Student: The target is a HEAT repeat domain-containing protein from Actinomycetes.

Target sequence: MSRTFREAMWLMRRHDPQRREDGFNLLRPVAHEHVDELIEAFHAERDDHGLRYWLLELIGEARSDTALPVLAAQLDADDELFRTCAERSLRLLDTKEARRLLYEWNQRASGDHRRANRG

Starting nanobody: QVQLQESGGGLVQPGSSLRLSCAASGFILEFMKYHWVRQAPGKGPEWVSSISGLSGNTNYATSVKGRFSISRDNPSKTLYLQMNSLRPEDSAVYYCAATFFFYNGELGGDDFYRGQGTQVTVSS

Folding the sequences together gives this model.
């Protein structure tokens, strides 16, 4: 585990709001360097749903095919914010496989109320 | 389910103050960015102010800086826009909006949540 990733995760787990945001911002420009660590941390985090959400955002920012399984799984998450984050992340990744996953997801969701709140 | 609902608009005289509220229901609210956006008739949306959901760092459009103040009360899950020294050009429908931290697009795009708005009219 890299020193930068370890420091960012420590910060994002603090109680102090500014420290948490500083940790997120430390990883943001280098998310592409930490894809496997981000995915592992996302799967390991069971209790802090806000941290899980930020980890998913960072996974999307990494723009990596390695994230396709986790992003695909989150397209069907119970949490609307996680579904939206996964959809956006796949759109931005924009590979052939990402586009196929989104197409298939949209076909099964076309009569579904899950997307009603998007602007 | 994320829902945003604005309130507190009305008809006021120039120079008056008004406080808008935005009730944000849902979870993970502190892990997003929040905004006030306004739209006058026949014009496109205009960004007014933003606040980071967790740190509370704020930003303002030049046209409102020094007169408007955005804030958030985490326990009540409510955003506020304090509007002082109101002018006729501040008349608009005001929307609160929520975006992802990575959001780089304009607040008229596809990647945000928005309420239905509240009307503010500043007229003598």
């Amino acid at each position: 585990m890299s020193r930068t990733f370890r420091e960012a995760m420590w910060l994002m787990r603090r109680h102090d709001p500014q420290r948490r945001e500083d940790g997120f911002n430390l990883l943001r420009p280098v998310a592409h360097e930490h894809v496997d660590e981000l995915i592992e941390a996302f799967h390991a985090e069971r209790d802090d749903h806000g941290l899980r959400y930020w980890l998913l955002e960072l996974i999307g920012e990494a723009r990596s095919d390695t994230a396709l399984p986790v992003l695909a799984a989150q397209l069907d998450a119970d949490d609307e914010l996680f579904r939206t984050c996964a959809e956006r992340s796949l759109r931005l990744l924009d590979t052939k496989e990402a586009r196929r996953l989104l197409y298939e997801w949209n076909q099964r969701a076309s009569g579904d109320h899950r997307r009603a709140n998007r602007g | 389910q994320v829902q945003l609902q604005e309130s507190g608009g009305g008809l006021v005289q120039p120079g008056s103050s008004l406080r808008l509220s935005c009730a944000a229901s849902g979870f993970i609210l502190e892990f997003m960015k929040y905004h006030w956006v306004r739209q006058a008739p026949g014009k496109g949306p205009e960004w007014v102010s933003s606040i980071s959901g967790l740190s509370g760092n704020t930003n303002y459009a030049t046209s409102v800086k020094g007169r408007f103040s955005i804030s958030r009360d985490n326990p009540s899950k409510t955003l506020y826009l304090q509007m002082n020294s109101l002018r006729p050009e501040d008349s608009a429908v005001y929307y609160c909006a929520a975006t992802f931290f990575f959001y780089n697009g304009e607040l008229g795009g596809d990647d945000f949540y928005r309420g239905q708005g509240t009307q503010v009219t500043v007229s003598s």

Tutor: All structures and binding changes here are computer predictions, not lab measurements.

Student: Numbering sequentially along each chain, how would you classify the binder mutations S55→N and F101→P?

Tutor: As strongly affinity-reducing in the prediction. In CDR2, S55 hydrogen-bonds to target E21. In CDR3, F101 rests against target E21, F24 and W54, while its backbone bonds to E57. The variant has no reliable pose, but proline could both remove packing and distort that backbone.

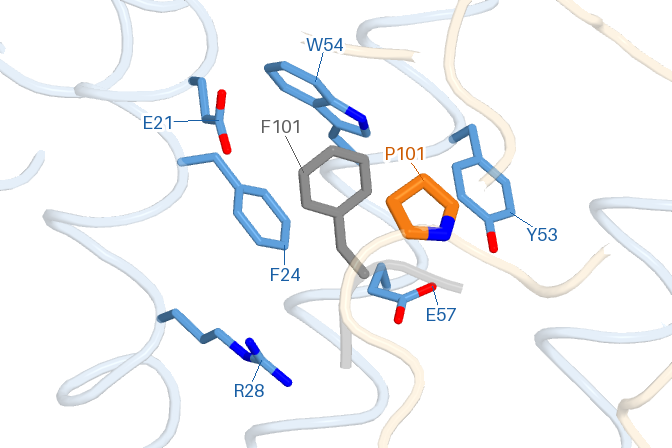
F101→P near target F24, W54 and E57, with the old side chain gray, the new orange and target residues blue. Throughout, dashed lines are the polar contacts of just the one model drawn; a bond that most other predictions lack is treated as absent in the text.

Student: Do N57→Y and F100→V give the target a stronger partner?

Tutor: No, a far weaker predicted one. Binder N57 only grazes target Q18, but F100 lies against target Y53, E57, T84, C85 and R88. Valine may be too short to cover that patch, though its placement is uncertain.

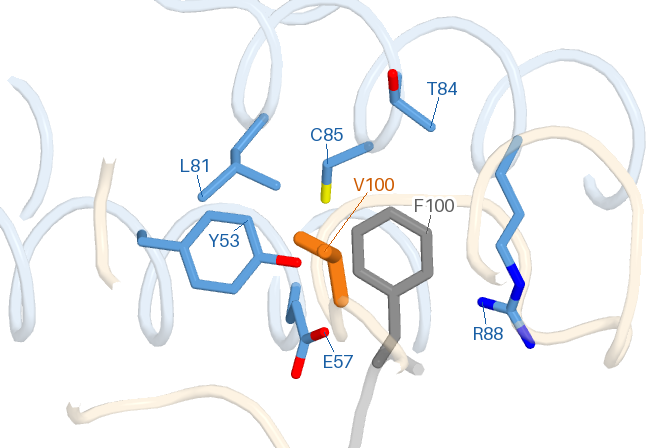
F100→V overlaid on the earlier pose, near target Y53, C85 and R88.

Student: Where does L54→Y with S55→Q land relative to the running best?

Tutor: Far below it, as modelled. Binder L54 nestles against target P17, R20 and W54, beside the bonds from S55 to target E21. No dependable pose emerges; perhaps two larger side chains crowd this part of CDR2.

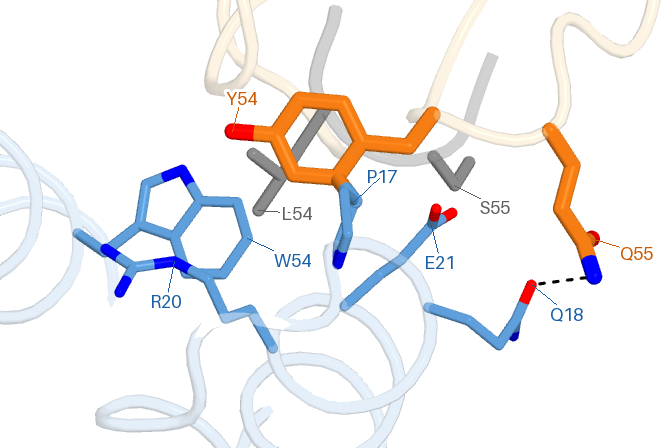
L54→Y and S55→Q near target P17, R20, E21 and W54.

Student: Do M32→L and Y103→D undermine what the running best does well?

Tutor: No, they build on it with a large predicted gain. In CDR1, L32 keeps methionine's contact with target L81 and adds Y53. Binder Y103 hardly reaches target R88, whereas D103 forms a salt bridge with it. Better hydrophobic fit, charge pairing or both could be responsible. This becomes the running best.

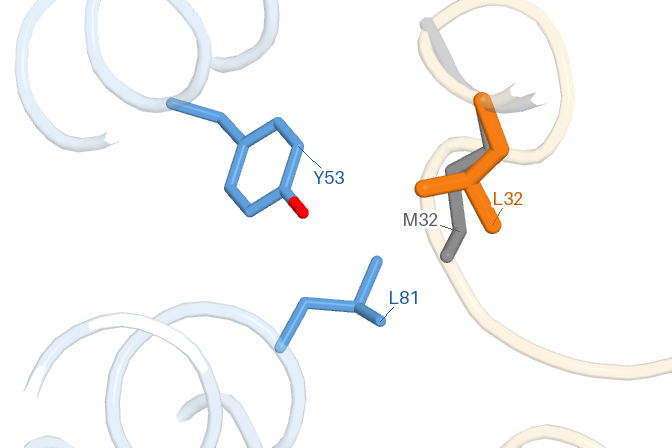
M32→L beside target Y53 and L81.

Student: How would you classify L54→R, F102→Q and Y113→N?

Tutor: As sharply reducing predicted affinity. Binder F102 lies against target F24, R28 and E61, and Y113 touches target L81 and hydrogen-bonds to T84. Both rings go, and arginine at 54 could repel target R20, although the new contacts cannot be trusted.

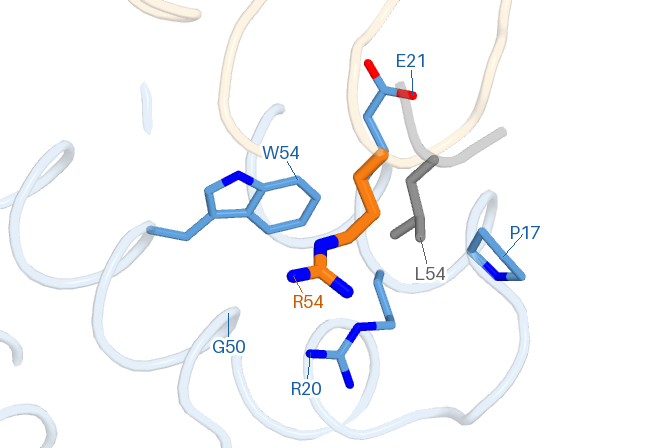
L54→R near target P17, R20 and W54.

Student: Would F31→I, F101→D and N104→I make a stronger partner?

Tutor: No, a much weaker one is expected. Binder F31 and F101 both lean on target W54, while N104 only skims target R28. The variant finds no convincing pose, plausibly because it loses both rings and brings an acid near target E21.

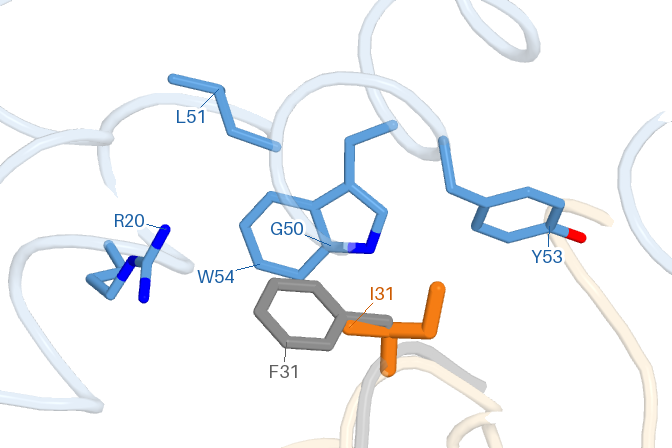
F31→I overlaid on the earlier pose, near target R20, G50 and W54.

Student: Where do F31→S, F102→Q and D110→G land?

Tutor: Below the running best in predicted binding. Binder S31 touches target Y53 instead of R20, G50 and W54. Q102 keeps the ring's neighbours but loses a backbone bond to target R28, and position 110 has no lasting contact either way. Lost aromatic packing is a likely cost.

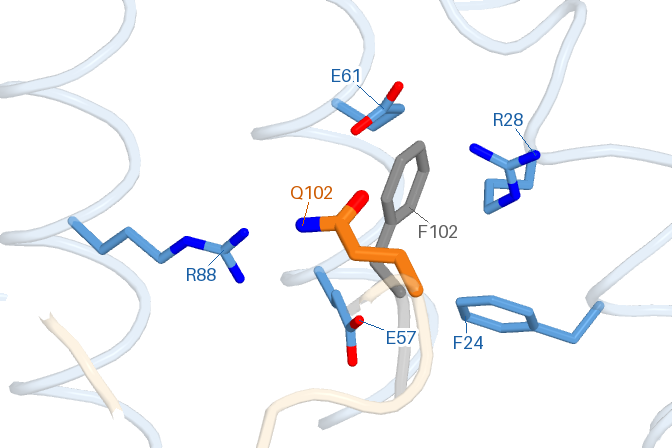
F102→Q near target F24, R28, E57 and E61.

Student: Do D103→Y, N104→S and F112→L undermine the running best?

Tutor: No, they improve its predicted binding and are carried forward. Restoring Y103 removes a salt bridge to target R88; binder D111 loses its bridge too, while D110 gains one. S104 makes no stable contact, and L112 newly brushes target Y53, T84 and R88. These contacts don't clearly explain the gain, but the D103 bridge appears dispensable.

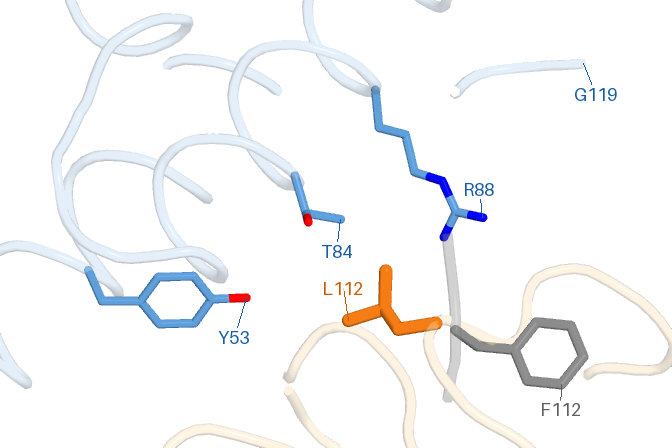
F112→L near target Y53, T84 and R88.

Student: Are L29→F and S52→N together affinity-enhancing, affinity-reducing or neutral?

Tutor: Affinity-enhancing, by prediction, and both join the running best. Binder N52 keeps serine's hydrogen bond to target E21 and adds packing against it. Position 29 has no persistent target contact before or after, though it might shape CDR1. Binder V2 also regains a backbone bond to target E80. Neither mutation can take sole credit.

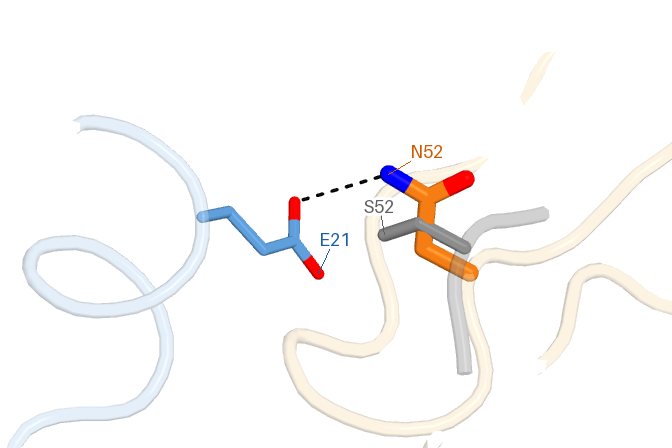
S52→N beside target E21.

Student: Does the target get a stronger partner with F100→D and D110→G?

Tutor: No, a far weaker one, as computed. Binder D100 hydrogen-bonds to target Y53 and forms a salt bridge with R88, but loses the ring's contact with C85 and sits near the negative E57. G110 gives up a faint touch on target R88. Repulsion and lost packing may outweigh the new bonds.

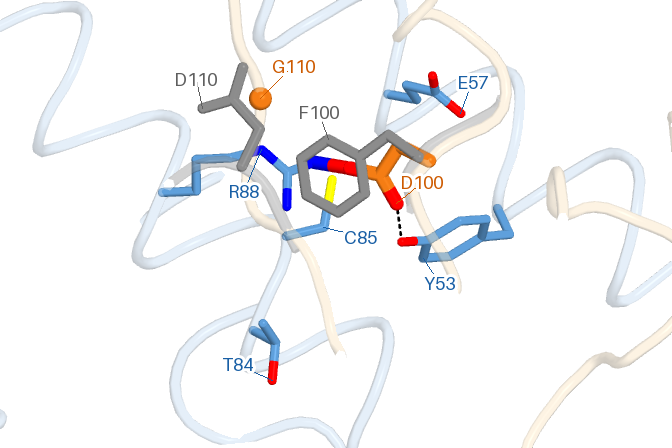
F100→D and D110→G with target Y53, E57, C85 and R88.

Student: Where does F101→Q with F102→H fall?

Tutor: Far below the running best in the prediction. Binder Q101 still meets target F24 and W54 but loses E21. H102 gains hydrogen bonds to target E57 and E61 while losing the backbone bond to R28. Polar groups seem poor substitutes for phenyl rings beside this aromatic patch.

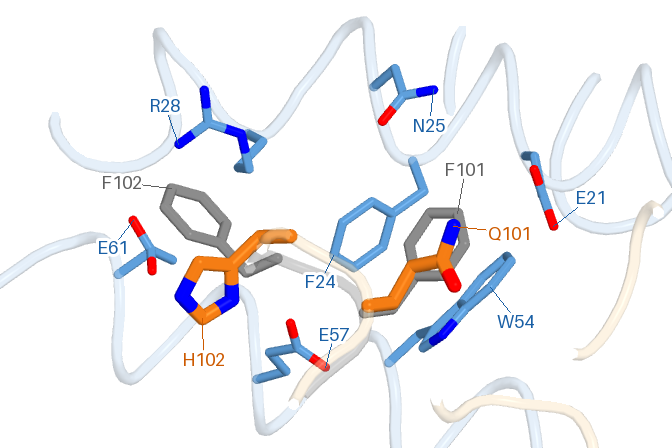
F101→Q and F102→H near target F24, W54, E57 and E61.

Student: Do F100→E and F102→W undermine the running best?

Tutor: Yes, predicted binding suffers badly. With no trustworthy pose, the reasons are tentative: glutamate may repel target E57, and tryptophan may be too bulky for the space F102 fills between target F24, R28 and E61.

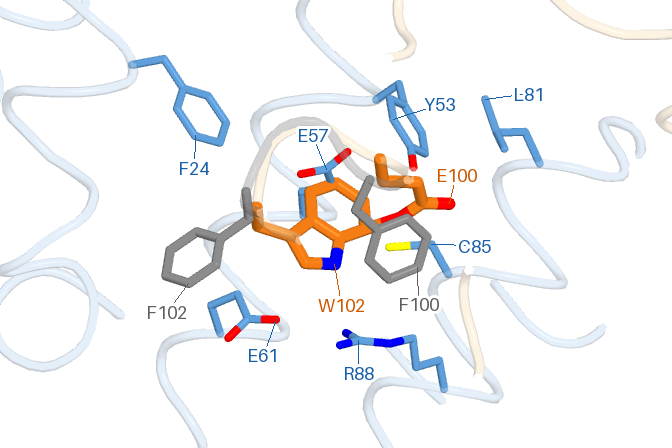
F100→E and F102→W overlaid on the earlier pose, near target F24, E57 and R88.

Student: How do you classify the round with F100→D, F102→K and Y113→M?

Tutor: As greatly reducing computed affinity. It removes three binder rings that cover target C85, F24 and L81, respectively. The variant cannot be placed reliably, perhaps because two charges now occupy positions suited to hydrophobic packing.

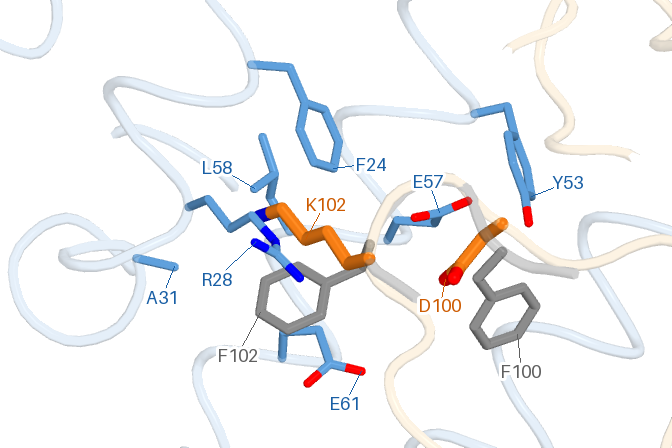
F100→D and F102→K overlaid on the earlier pose, near target F24, R28 and E57.

Student: Do N52→K and F100→L make a stronger partner?

Tutor: No, a much weaker predicted one. Binder K52 trades a hydrogen bond for a salt bridge with target E21. L100 keeps target E57 and R88 but loses C85, and binder F102 loses target E61. Hydrophobicity alone may not suffice at 100, or lysine may fit poorly at 52.

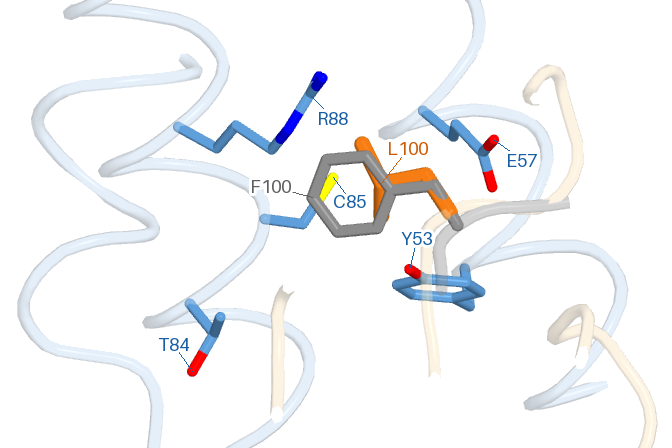
F100→L near target E57, C85 and R88.

Student: Where do L54→F, F101→I and F102→L land?

Tutor: Far below the running best, as modelled. All three stay hydrophobic, yet no clear pose results. Shape probably matters: branched chains replace flat rings against target F24, while a larger group must fit by target P17 and R20.

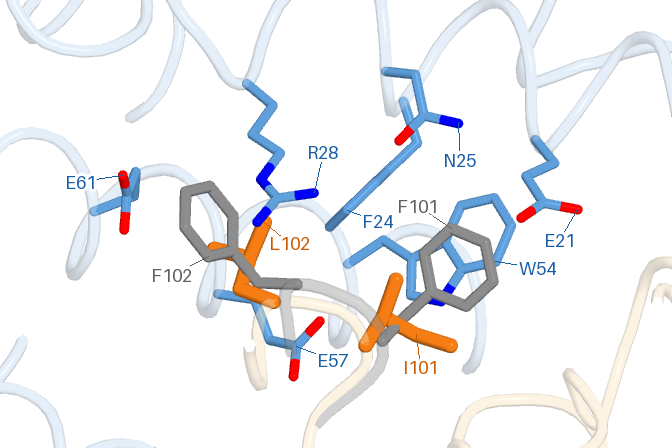
F101→I and F102→L near target F24, R28 and W54.

Student: Does L32→K with F100→E undermine the running best?

Tutor: Yes, severely, according to the prediction. Binder L32 sits against target Y53 and L81, probably a poor place for a charge, and E100 again risks repelling target E57. The variant's own contacts remain unresolved.

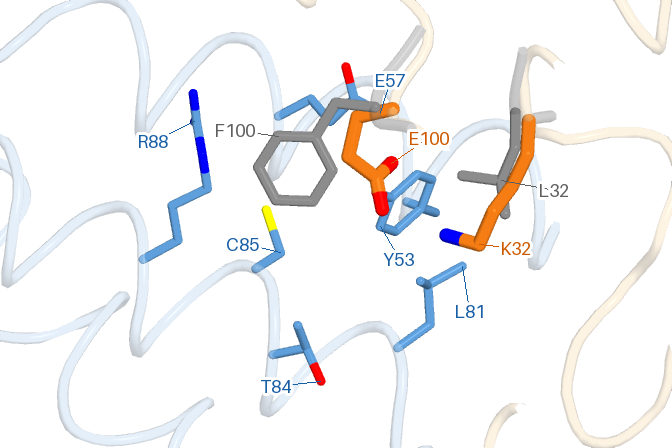
L32→K and F100→E overlaid on the earlier pose, near target Y53, E57 and L81.

Student: How would you classify F101→L, F102→Y and L112→Y?

Tutor: As strongly lowering expected affinity. No pose is credible. Leucine may cover target F24 and W54 less well, the hydroxyl at 102 may not fit, and tyrosine may crowd the spot where L112 brushes target Y53, L81 and T84.

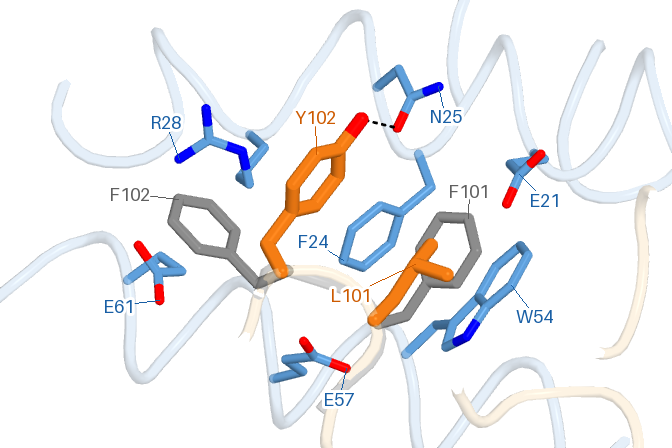
F101→L and F102→Y near target F24, W54 and E61.

Student: Would S55→T and F102→K give a stronger partner?

Tutor: No, a far weaker one is predicted. Threonine's methyl could disturb the bonds S55 makes to target E21, and lysine replaces a ring with a positive charge near target R28. The pose is too uncertain to confirm either idea.

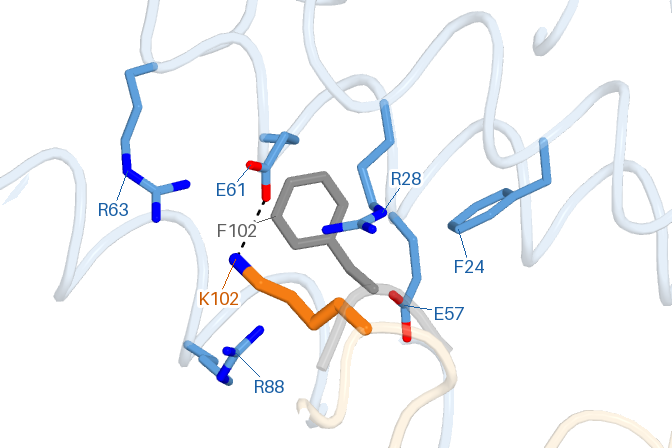
F102→K near target F24, R28, E57 and E61.

Student: Which design is best overall?

Tutor: The one from round nine, predicted to bind far better than the start. It carries L29→F, M32→L, S52→N, N104→S and F112→L.

Its sequence: QVQLQESGGGLVQPGSSLRLSCAASGFIFEFLKYHWVRQAPGKGPEWVSSINGLSGNTNYATSVKGRFSISRDNPSKTLYLQMNSLRPEDSAVYYCAATFFFYSGELGGDDLYRGQGTQVTVSS

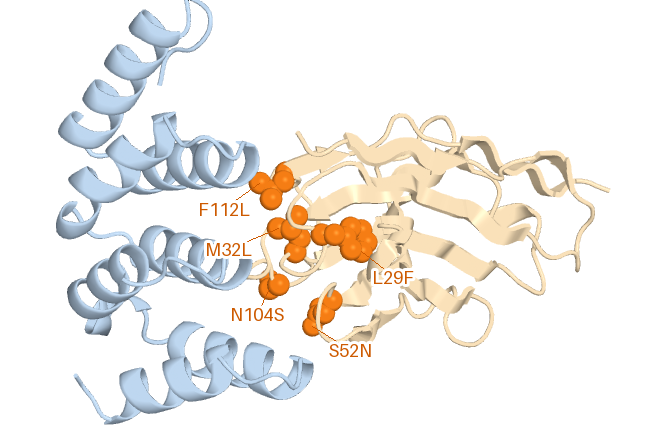
The final complex, target pale blue and binder pale orange, with side chains that differ from the start as orange spheres.

Student: What does this target want from a binder?

Tutor: The predictions favor three phenylalanines in CDR3: F100 against target E57, C85 and R88, F101 against target F24 and W54, and F102 against target F24, R28 and E61. Every variant replacing any of them fares worse, though always alongside other mutations.

Around them, the predictions favor hydrophobic side chains, with binder F31 and L54 on target R20 and W54, and binder I28, L32 and Y113 around target L81. Target E21 suits compact hydrogen-bonding partners, binder N52 and S55.

They argue against acids at binder position 100, extra bulk at 54 and 55, and trading well-fitted rings for polar or charged groups, even when a new hydrogen bond or salt bridge forms.